Student: What surface does this nanobody cover on its target, 5-carboxymethyl-2-hydroxymuconate isomerase from Alphaproteobacteria?

The target sequence is: MPHMVISYSKALAEKIDIQQLTQAIWDSADKTGLFTPQAIKVRAFPVEHYVTANTDQPFVHVDAKLFEGRTVEQKQSMLSGYFDVIANLVADDVSISVEAIELAKSNYLKR

The starting nanobody is: DVQLVESGGGLVQPGGSLRLSCAASESILRFYSMAWYRQGPGEQRELVAVINQYGDTKYADSVKGRFTISRDNAKNMVYLLMSNLRPEDTAVYYCNRRHSGPWGQGTQVTVSS

Predicted complex (target, then binder):
């Protein structure tokens, strides 16, 4: 754990390199010092059907899934970093949101 | 609630310099990217400069090489050093966290001969 899951409006891939976006989020997560690099996973899903601001405004949203136990300040700093790397890659009219989703270790298994 | 107060604006001649200051009411600025924005008469607010929590900076093309953003986390301050000012830099300047939020009153910069 953690997992950063990116949802983005499909047409955005014509304007930016989505793989570059996933790498930028991975780099930002590593830079926090909160996670073991081998545990950081990032993936992105295109969204074809959506409504933003009662229109088709492009968007990027990140669900940042992490274990409980971090401070509010640690989570805010992490989310600020994700926002920044997205804002650096997309046009000013792109809606950006990032959120932290905490889970208990008992709800997570991996190999 | 973090309160952000801008200061340091004024009337200056073309080619002049000003340093804007942004004071925060709380010591949390070091966890956020901070930015300067500006808004001219009848214009939309535009991003001018950003400094992230690691000290990396980014500038609008219109101000590159002329403006420098910096931060002093010990004093809860963000600065914008503006050099070689031009009439098109005339605007109200605002500082804020990059995620947006409530805006302060800003500080007026007027560049006129």
């Amino acid at each position: 754990m953690p997992h950063m899951v990116i949802s983005y409006s499909k047409a955005l891939a014509e304007k930016i390199d989505i793989q570059q976006l996933t790498q930028a989020i991975w780099d930002s997560a590593d830079k926090t010092g909160l996670f073991t690099p081998q545990a950081i996973k990032v993936r992105a899903f295109p969204v074809e059907h959506y409504v933003t601001a009662n229109t088709d405004q492009p968007f990027v949203h990140v669900d940042a899934k992490l274990f409980e136990g971090r401070t509010v300040e640690q989570k805010q700093s992490m989310l600020s970093g994700y926002f920044d790397v997205i804002a650096n890659l997309v046009a000013d009219d792109v809606s950006i949101s990032v959120e932290a989703i905490e889970l208990a270790k008992s709800n997570y298994l991996k190999r | 609630d973090v309160q952000l107060v801008e200061s340091g604006g004024g009337l200056v001649q073309p080619g002049g310099s000003l340093r804007l200051s942004c004071a925060a009411s709380e010591s949390i600025l070091r966890f956020y990217s901070m930015a300067w924005y500006r808004q001219g008469p009848g214009e939309q607010r535009e991003l001018v400069a950003v400094i992230n929590q690691y000290g990396d900076t980014k500038y609008a093309d219109s101000v590159k090489g002329r403006f420098t953003i910096s931060r002093d986390n010990a004093k809860n301050m963000v600065y914008l050093l503006m050099s070689n000012l031009r009439p098109e830099d005339t605007a109200v300047y605002y500082c804020n966290r990059r995620h947006s939020g409530p805006w302060g009153q800003g500080t007026q910069v007027t560049v006129s001969s």

Tutor: The modelled site is a helical surface that mixes charged, polar and nonpolar side chains. Every structure and every effect on binding here is computed, not measured. Residues are numbered sequentially along each chain, without an antibody numbering scheme.

Student: What does p.Tyr54Asp, in the binder's CDR2, do?

Tutor: Predicted affinity falls. An aromatic ring gives way to a short acid, but neither the starting design nor this mutant has a reliable placement on the target, so no contact explains the drop.

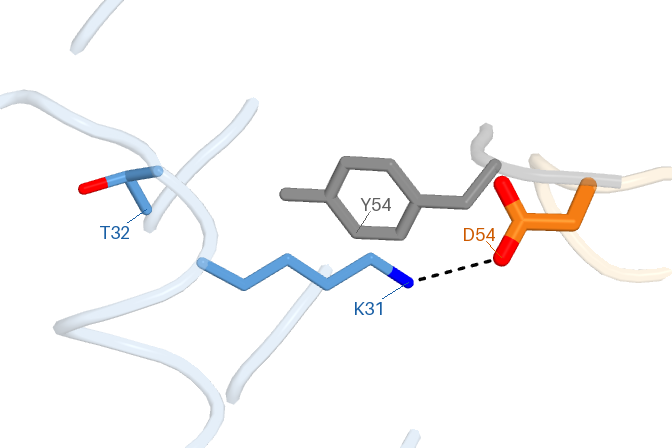
Binder replacement p.Tyr54Asp, with the old side chain in gray, the new one in orange, and target Lys31 and Thr32 in blue. In every panel, a dashed line is a polar contact in that particular model; the text counts only contacts that most of the models share.

Student: And a neutral residue there, p.Tyr54Asn?

Tutor: This mutant is also less likely to bind than the start, by the model. Its position is uncertain too, but the two results suggest that losing the ring matters, whatever the new charge.

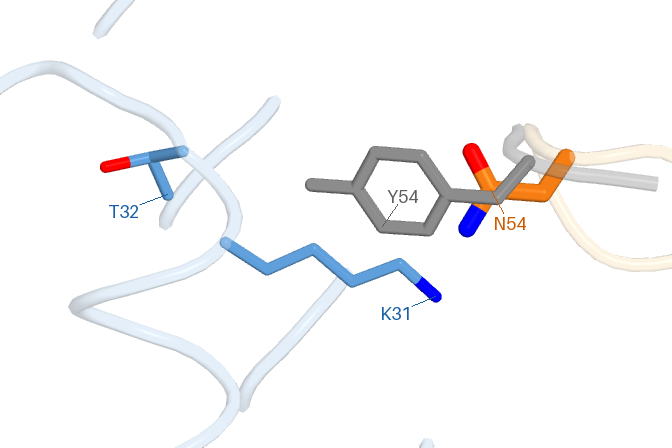
Replacement p.Tyr54Asn with target Lys31 and Thr32.

Student: What about p.Ser33Ile in CDR1?

Tutor: Predicted affinity falls relative to the start. A small hydroxyl side chain becomes a bulkier, branched hydrocarbon, with no trustworthy pose to show what it meets.

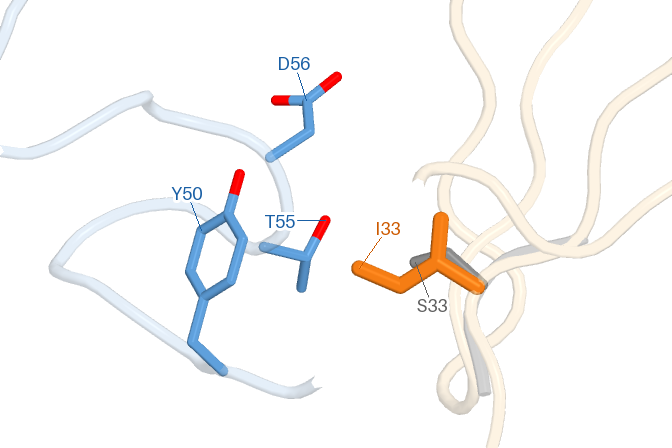
Replacement p.Ser33Ile, with the old binder laid onto the new pose and target Tyr50, Thr55 and Asp56 drawn.

Student: How does p.Arg98Lys in CDR3 fare?

Tutor: By the model, it is less likely to bind. The contacts are unresolved, but lysine keeps the positive charge, so charge alone seems not to replace arginine.

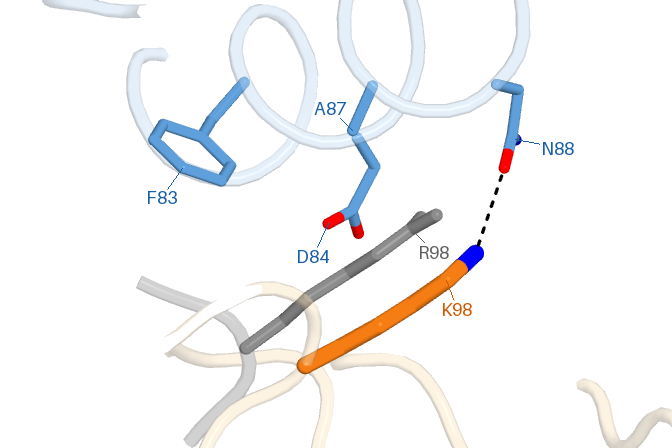
Replacement p.Arg98Lys with target Phe83, Asp84, Ala87 and Asn88.

Student: And p.Tyr32Arg in CDR1?

Tutor: Predicted affinity falls. A flexible cation takes the place of an aromatic ring, and the model still cannot place the binder with confidence.

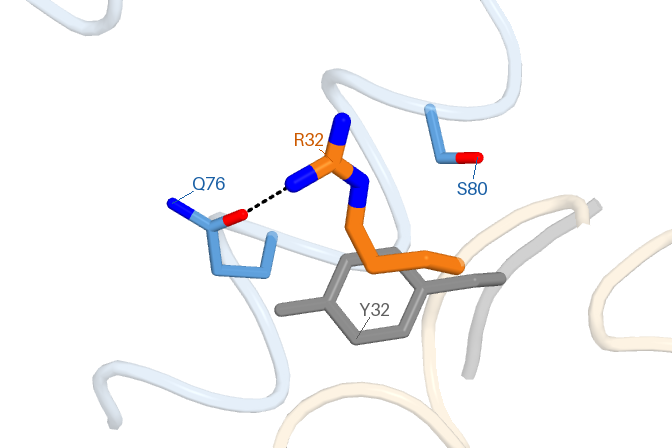
Replacement p.Tyr32Arg with target Gln76 and Ser80.

Student: What happens with p.Asp56Gly in CDR2?

Tutor: The model rates binding as less likely. Glycine removes a negative charge and loosens the backbone, but without a dependable pose I cannot say which matters.

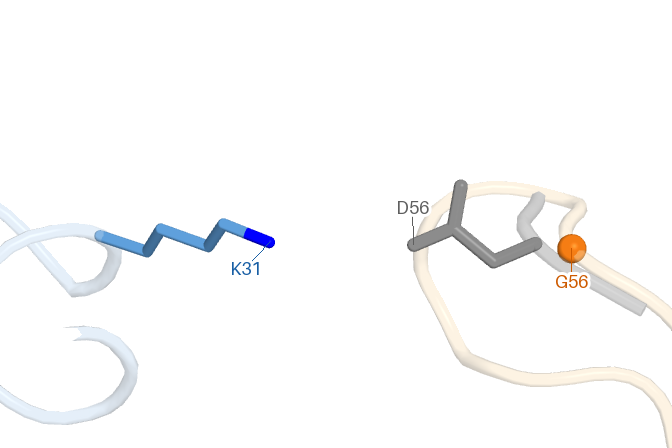
Replacement p.Asp56Gly with target Lys31.

Student: In the same loop, what about p.Asn52Arg?

Tutor: Predicted affinity falls here too. A compact amide becomes long and charged, and the docking is too uncertain to supply a reason. The start remains the best design so far.

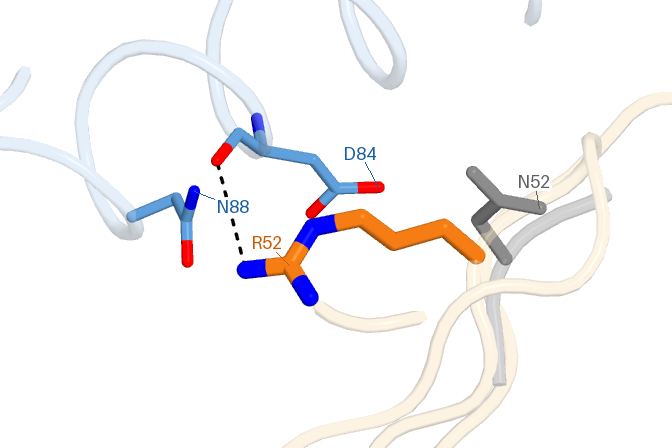
Replacement p.Asn52Arg with target Asp84 and Asn88.

Student: What does p.Arg98Leu do?

Tutor: It leaves the nanobody less likely to bind, by the model, again with no settled pose. Neither lysine's charge nor leucine's nonpolar bulk appears to substitute for arginine.

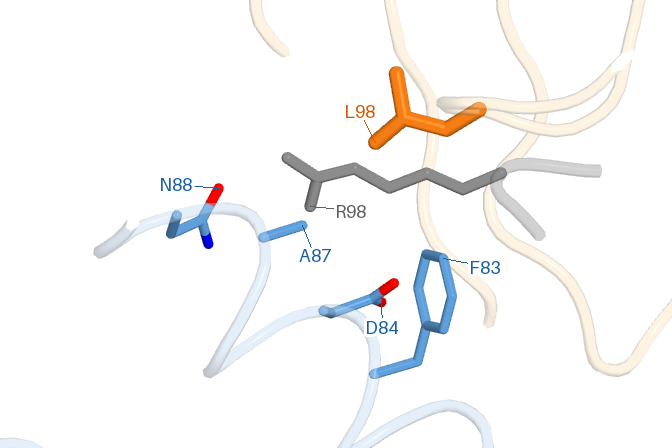
Replacement p.Arg98Leu with target Phe83, Asp84, Ala87 and Asn88.

Student: How about p.Ser33Ala?

Tutor: Predicted affinity rises, and this becomes the best design so far. The binder now has a well-defined pose, in which the backbone of Ala33 hydrogen-bonds to target Ser80 and the residue rests against target Asp84. Since alanine beats serine while isoleucine does not, the position probably suits something both small and nonpolar, letting the backbone approach the helix.

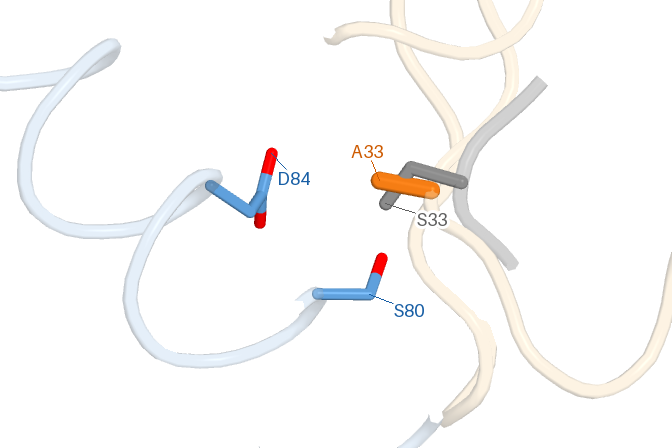
Replacement p.Ser33Ala with target Ser80 and Asp84.

Student: With Ala33 in place, what does p.Phe31Leu in CDR1 do?

Tutor: Predicted affinity rises sharply, so Leu31 is kept as well. Leucine lies against target Glu73 and Ser77, just as phenylalanine does, but the neighbouring binder Arg30 gains a salt bridge to Glu73. The smaller side chain may let the loop settle so that those charges pair.

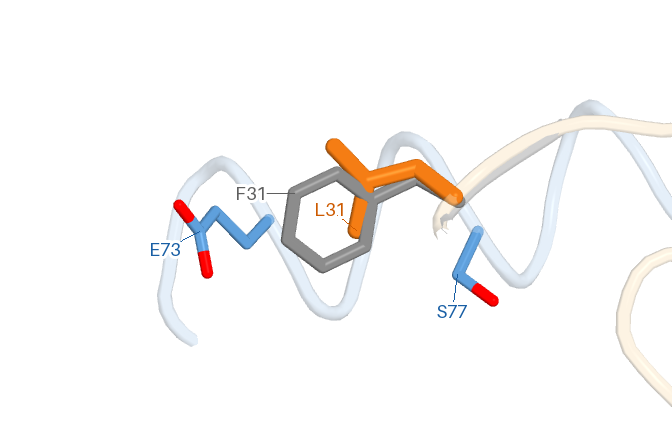
Replacement p.Phe31Leu with target Glu73 and Ser77.

Student: And its isomer, p.Leu31Ile?

Tutor: Predicted affinity is about unchanged. Isoleucine keeps the contacts with target Glu73 and Ser77 and adds Gln76, while binder Tyr32 loses its packing against target Ser80. The gain and loss may cancel, and Leu31 stays.

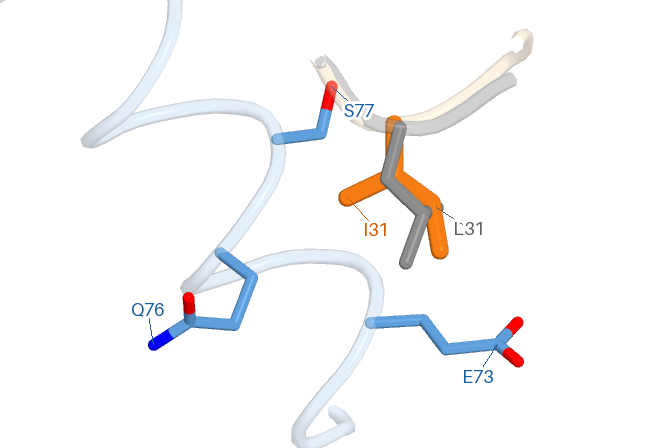
Replacement p.Leu31Ile with target Glu73, Gln76 and Ser77.

Student: What comes of p.Tyr32Phe?

Tutor: That mutant is less likely to bind than the best design so far, by the model. Tyrosine hydrogen-bonds to target Gln76 and nestles against Gln76 and Ser80, whereas phenylalanine only grazes Ser80. Binder Asn52 also loses its hydrogen bond to target Asp84. The hydroxyl probably anchors the ring on this polar patch.

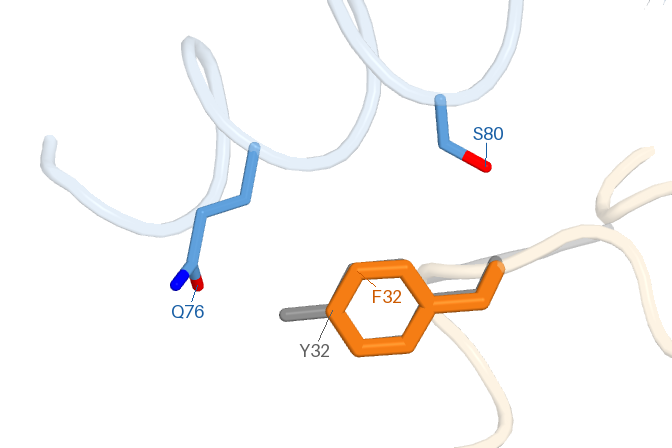
Replacement p.Tyr32Phe with target Gln76 and Ser80.

Student: What about p.Leu31His?

Tutor: Predicted affinity falls steeply. Histidine still contacts target Glu73 and Ser77, but binder Gln53 loses a hydrogen bond to Ser77. With both phenylalanine and histidine trailing leucine and isoleucine, I infer that a flat ring here disturbs nearby polar contacts, while a branched aliphatic chain fits.

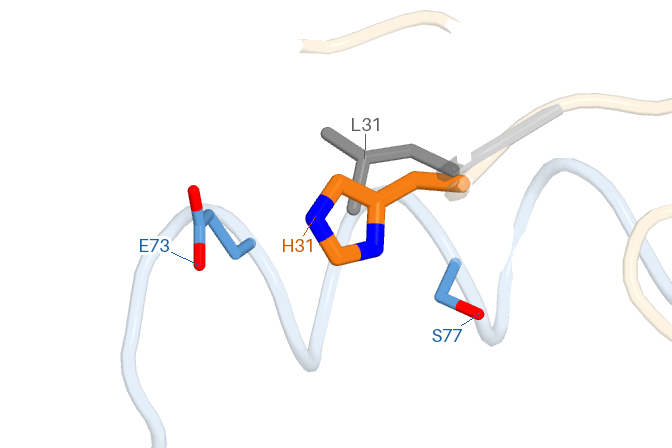
Replacement p.Leu31His with target Glu73 and Ser77.

Student: How does p.Gln53Leu in CDR2 turn out?

Tutor: By the model, it is far less likely to bind. Glutamine hydrogen-bonds to both the backbone and the side chain of target Ser77. Leucine's side chain can do neither, and merely brushes Ser77, Ser80 and Gly81. Hydrogen bonds from binder Asn52 to target Asp84 and from binder Lys58 to the target Asn88 backbone also disappear, as does binder Arg98's packing against Asp84. The amide may therefore help seat much of the interface.

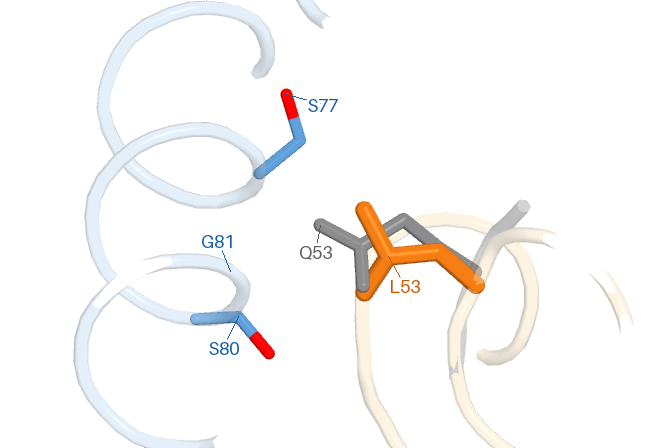
Replacement p.Gln53Leu with target Ser77, Ser80 and Gly81.

Student: And p.Ser100Met in CDR3?

Tutor: Predicted affinity rises, and Met100 joins the best design so far. Neither serine nor methionine touches the target consistently, and binder Arg98 loses its packing against target Asp84, though their salt bridge remains. The contacts do not explain this gain.

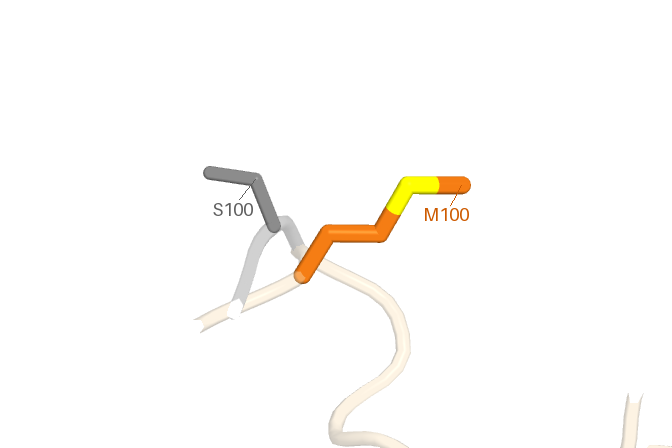
Replacement p.Ser100Met, with no target residue near enough to draw.

Student: On that background, what does p.Arg98Tyr do?

Tutor: Binding becomes much less likely, by the model. Arginine lies against target Phe83 and Ala87, forms a salt bridge with Asp84 and hydrogen-bonds to Asn88. With tyrosine, the binder has no reliable placement. Arginine's long chain and charged, hydrogen-bonding tip seem to serve together, a combination that tyrosine, lysine and leucine each reproduce only in part.

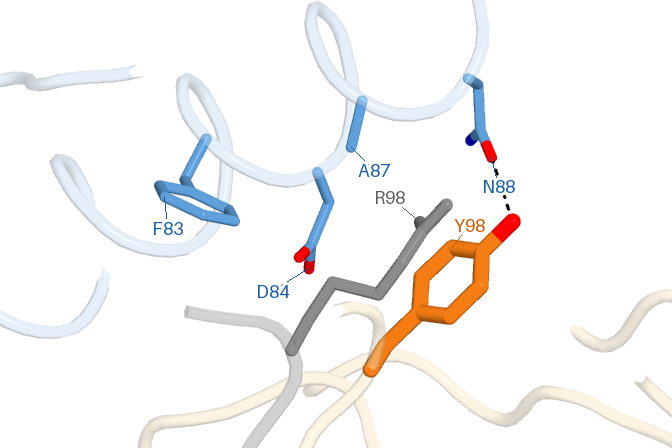
Replacement p.Arg98Tyr with target Phe83, Asp84, Ala87 and Asn88.

Student: What happens with p.Asp56Tyr?

Tutor: There is a large fall in predicted affinity. Binder Asp56 forms a salt bridge with target Lys31, and with neutral, bulky tyrosine the whole pose becomes uncertain. Glycine also does worse than aspartate on the starting background, which suggests that the negative charge matters.

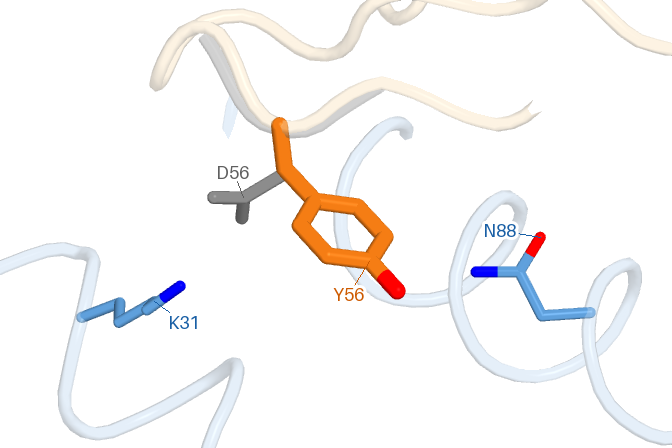
Replacement p.Asp56Tyr, with the mutant laid onto the earlier design's pose and target Lys31 and Asn88 drawn.

Student: Which design is best overall?

Tutor: It is p.Phe31Leu/p.Ser33Ala/p.Ser100Met, with a confidently modelled interface and a predicted affinity far above the start.

Its sequence is: DVQLVESGGGLVQPGGSLRLSCAASESILRLYAMAWYRQGPGEQRELVAVINQYGDTKYADSVKGRFTISRDNAKNMVYLLMSNLRPEDTAVYYCNRRHMGPWGQGTQVTVSS

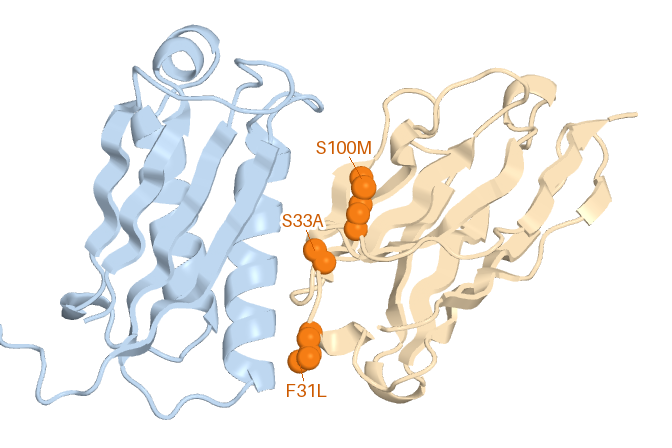
The whole final complex, with the target in pale blue, the binder in pale orange and the side chains that differ from the start as orange spheres.

Student: So what does this target want from a binder?

Tutor: The predictions favor polar partners for its helical surface, with compact nonpolar residues among them. In CDR1, that means Arg30 pairing with target Glu73, leucine or isoleucine at 31, Tyr32 with its hydroxyl for target Gln76, and a small alanine at 33 against target Ser80 and Asp84.

In CDR2, they favor the amides of Asn52 and Gln53 for target Asp84 and Ser77 respectively, with the Tyr54 ring and the Asp56 acid both meeting target Lys31. In CDR3, Arg98 combines packing, charge pairing and hydrogen bonding, while His99 rests against target Phe83. Methionine is preferred to serine at 100 for unclear reasons, and the roles of Arg30 and His99 rest on modelled contacts alone.

The predictions argue against rings at binder position 31, branched bulk at 33, and giving up the tyrosines, amides or charged groups that meet the target.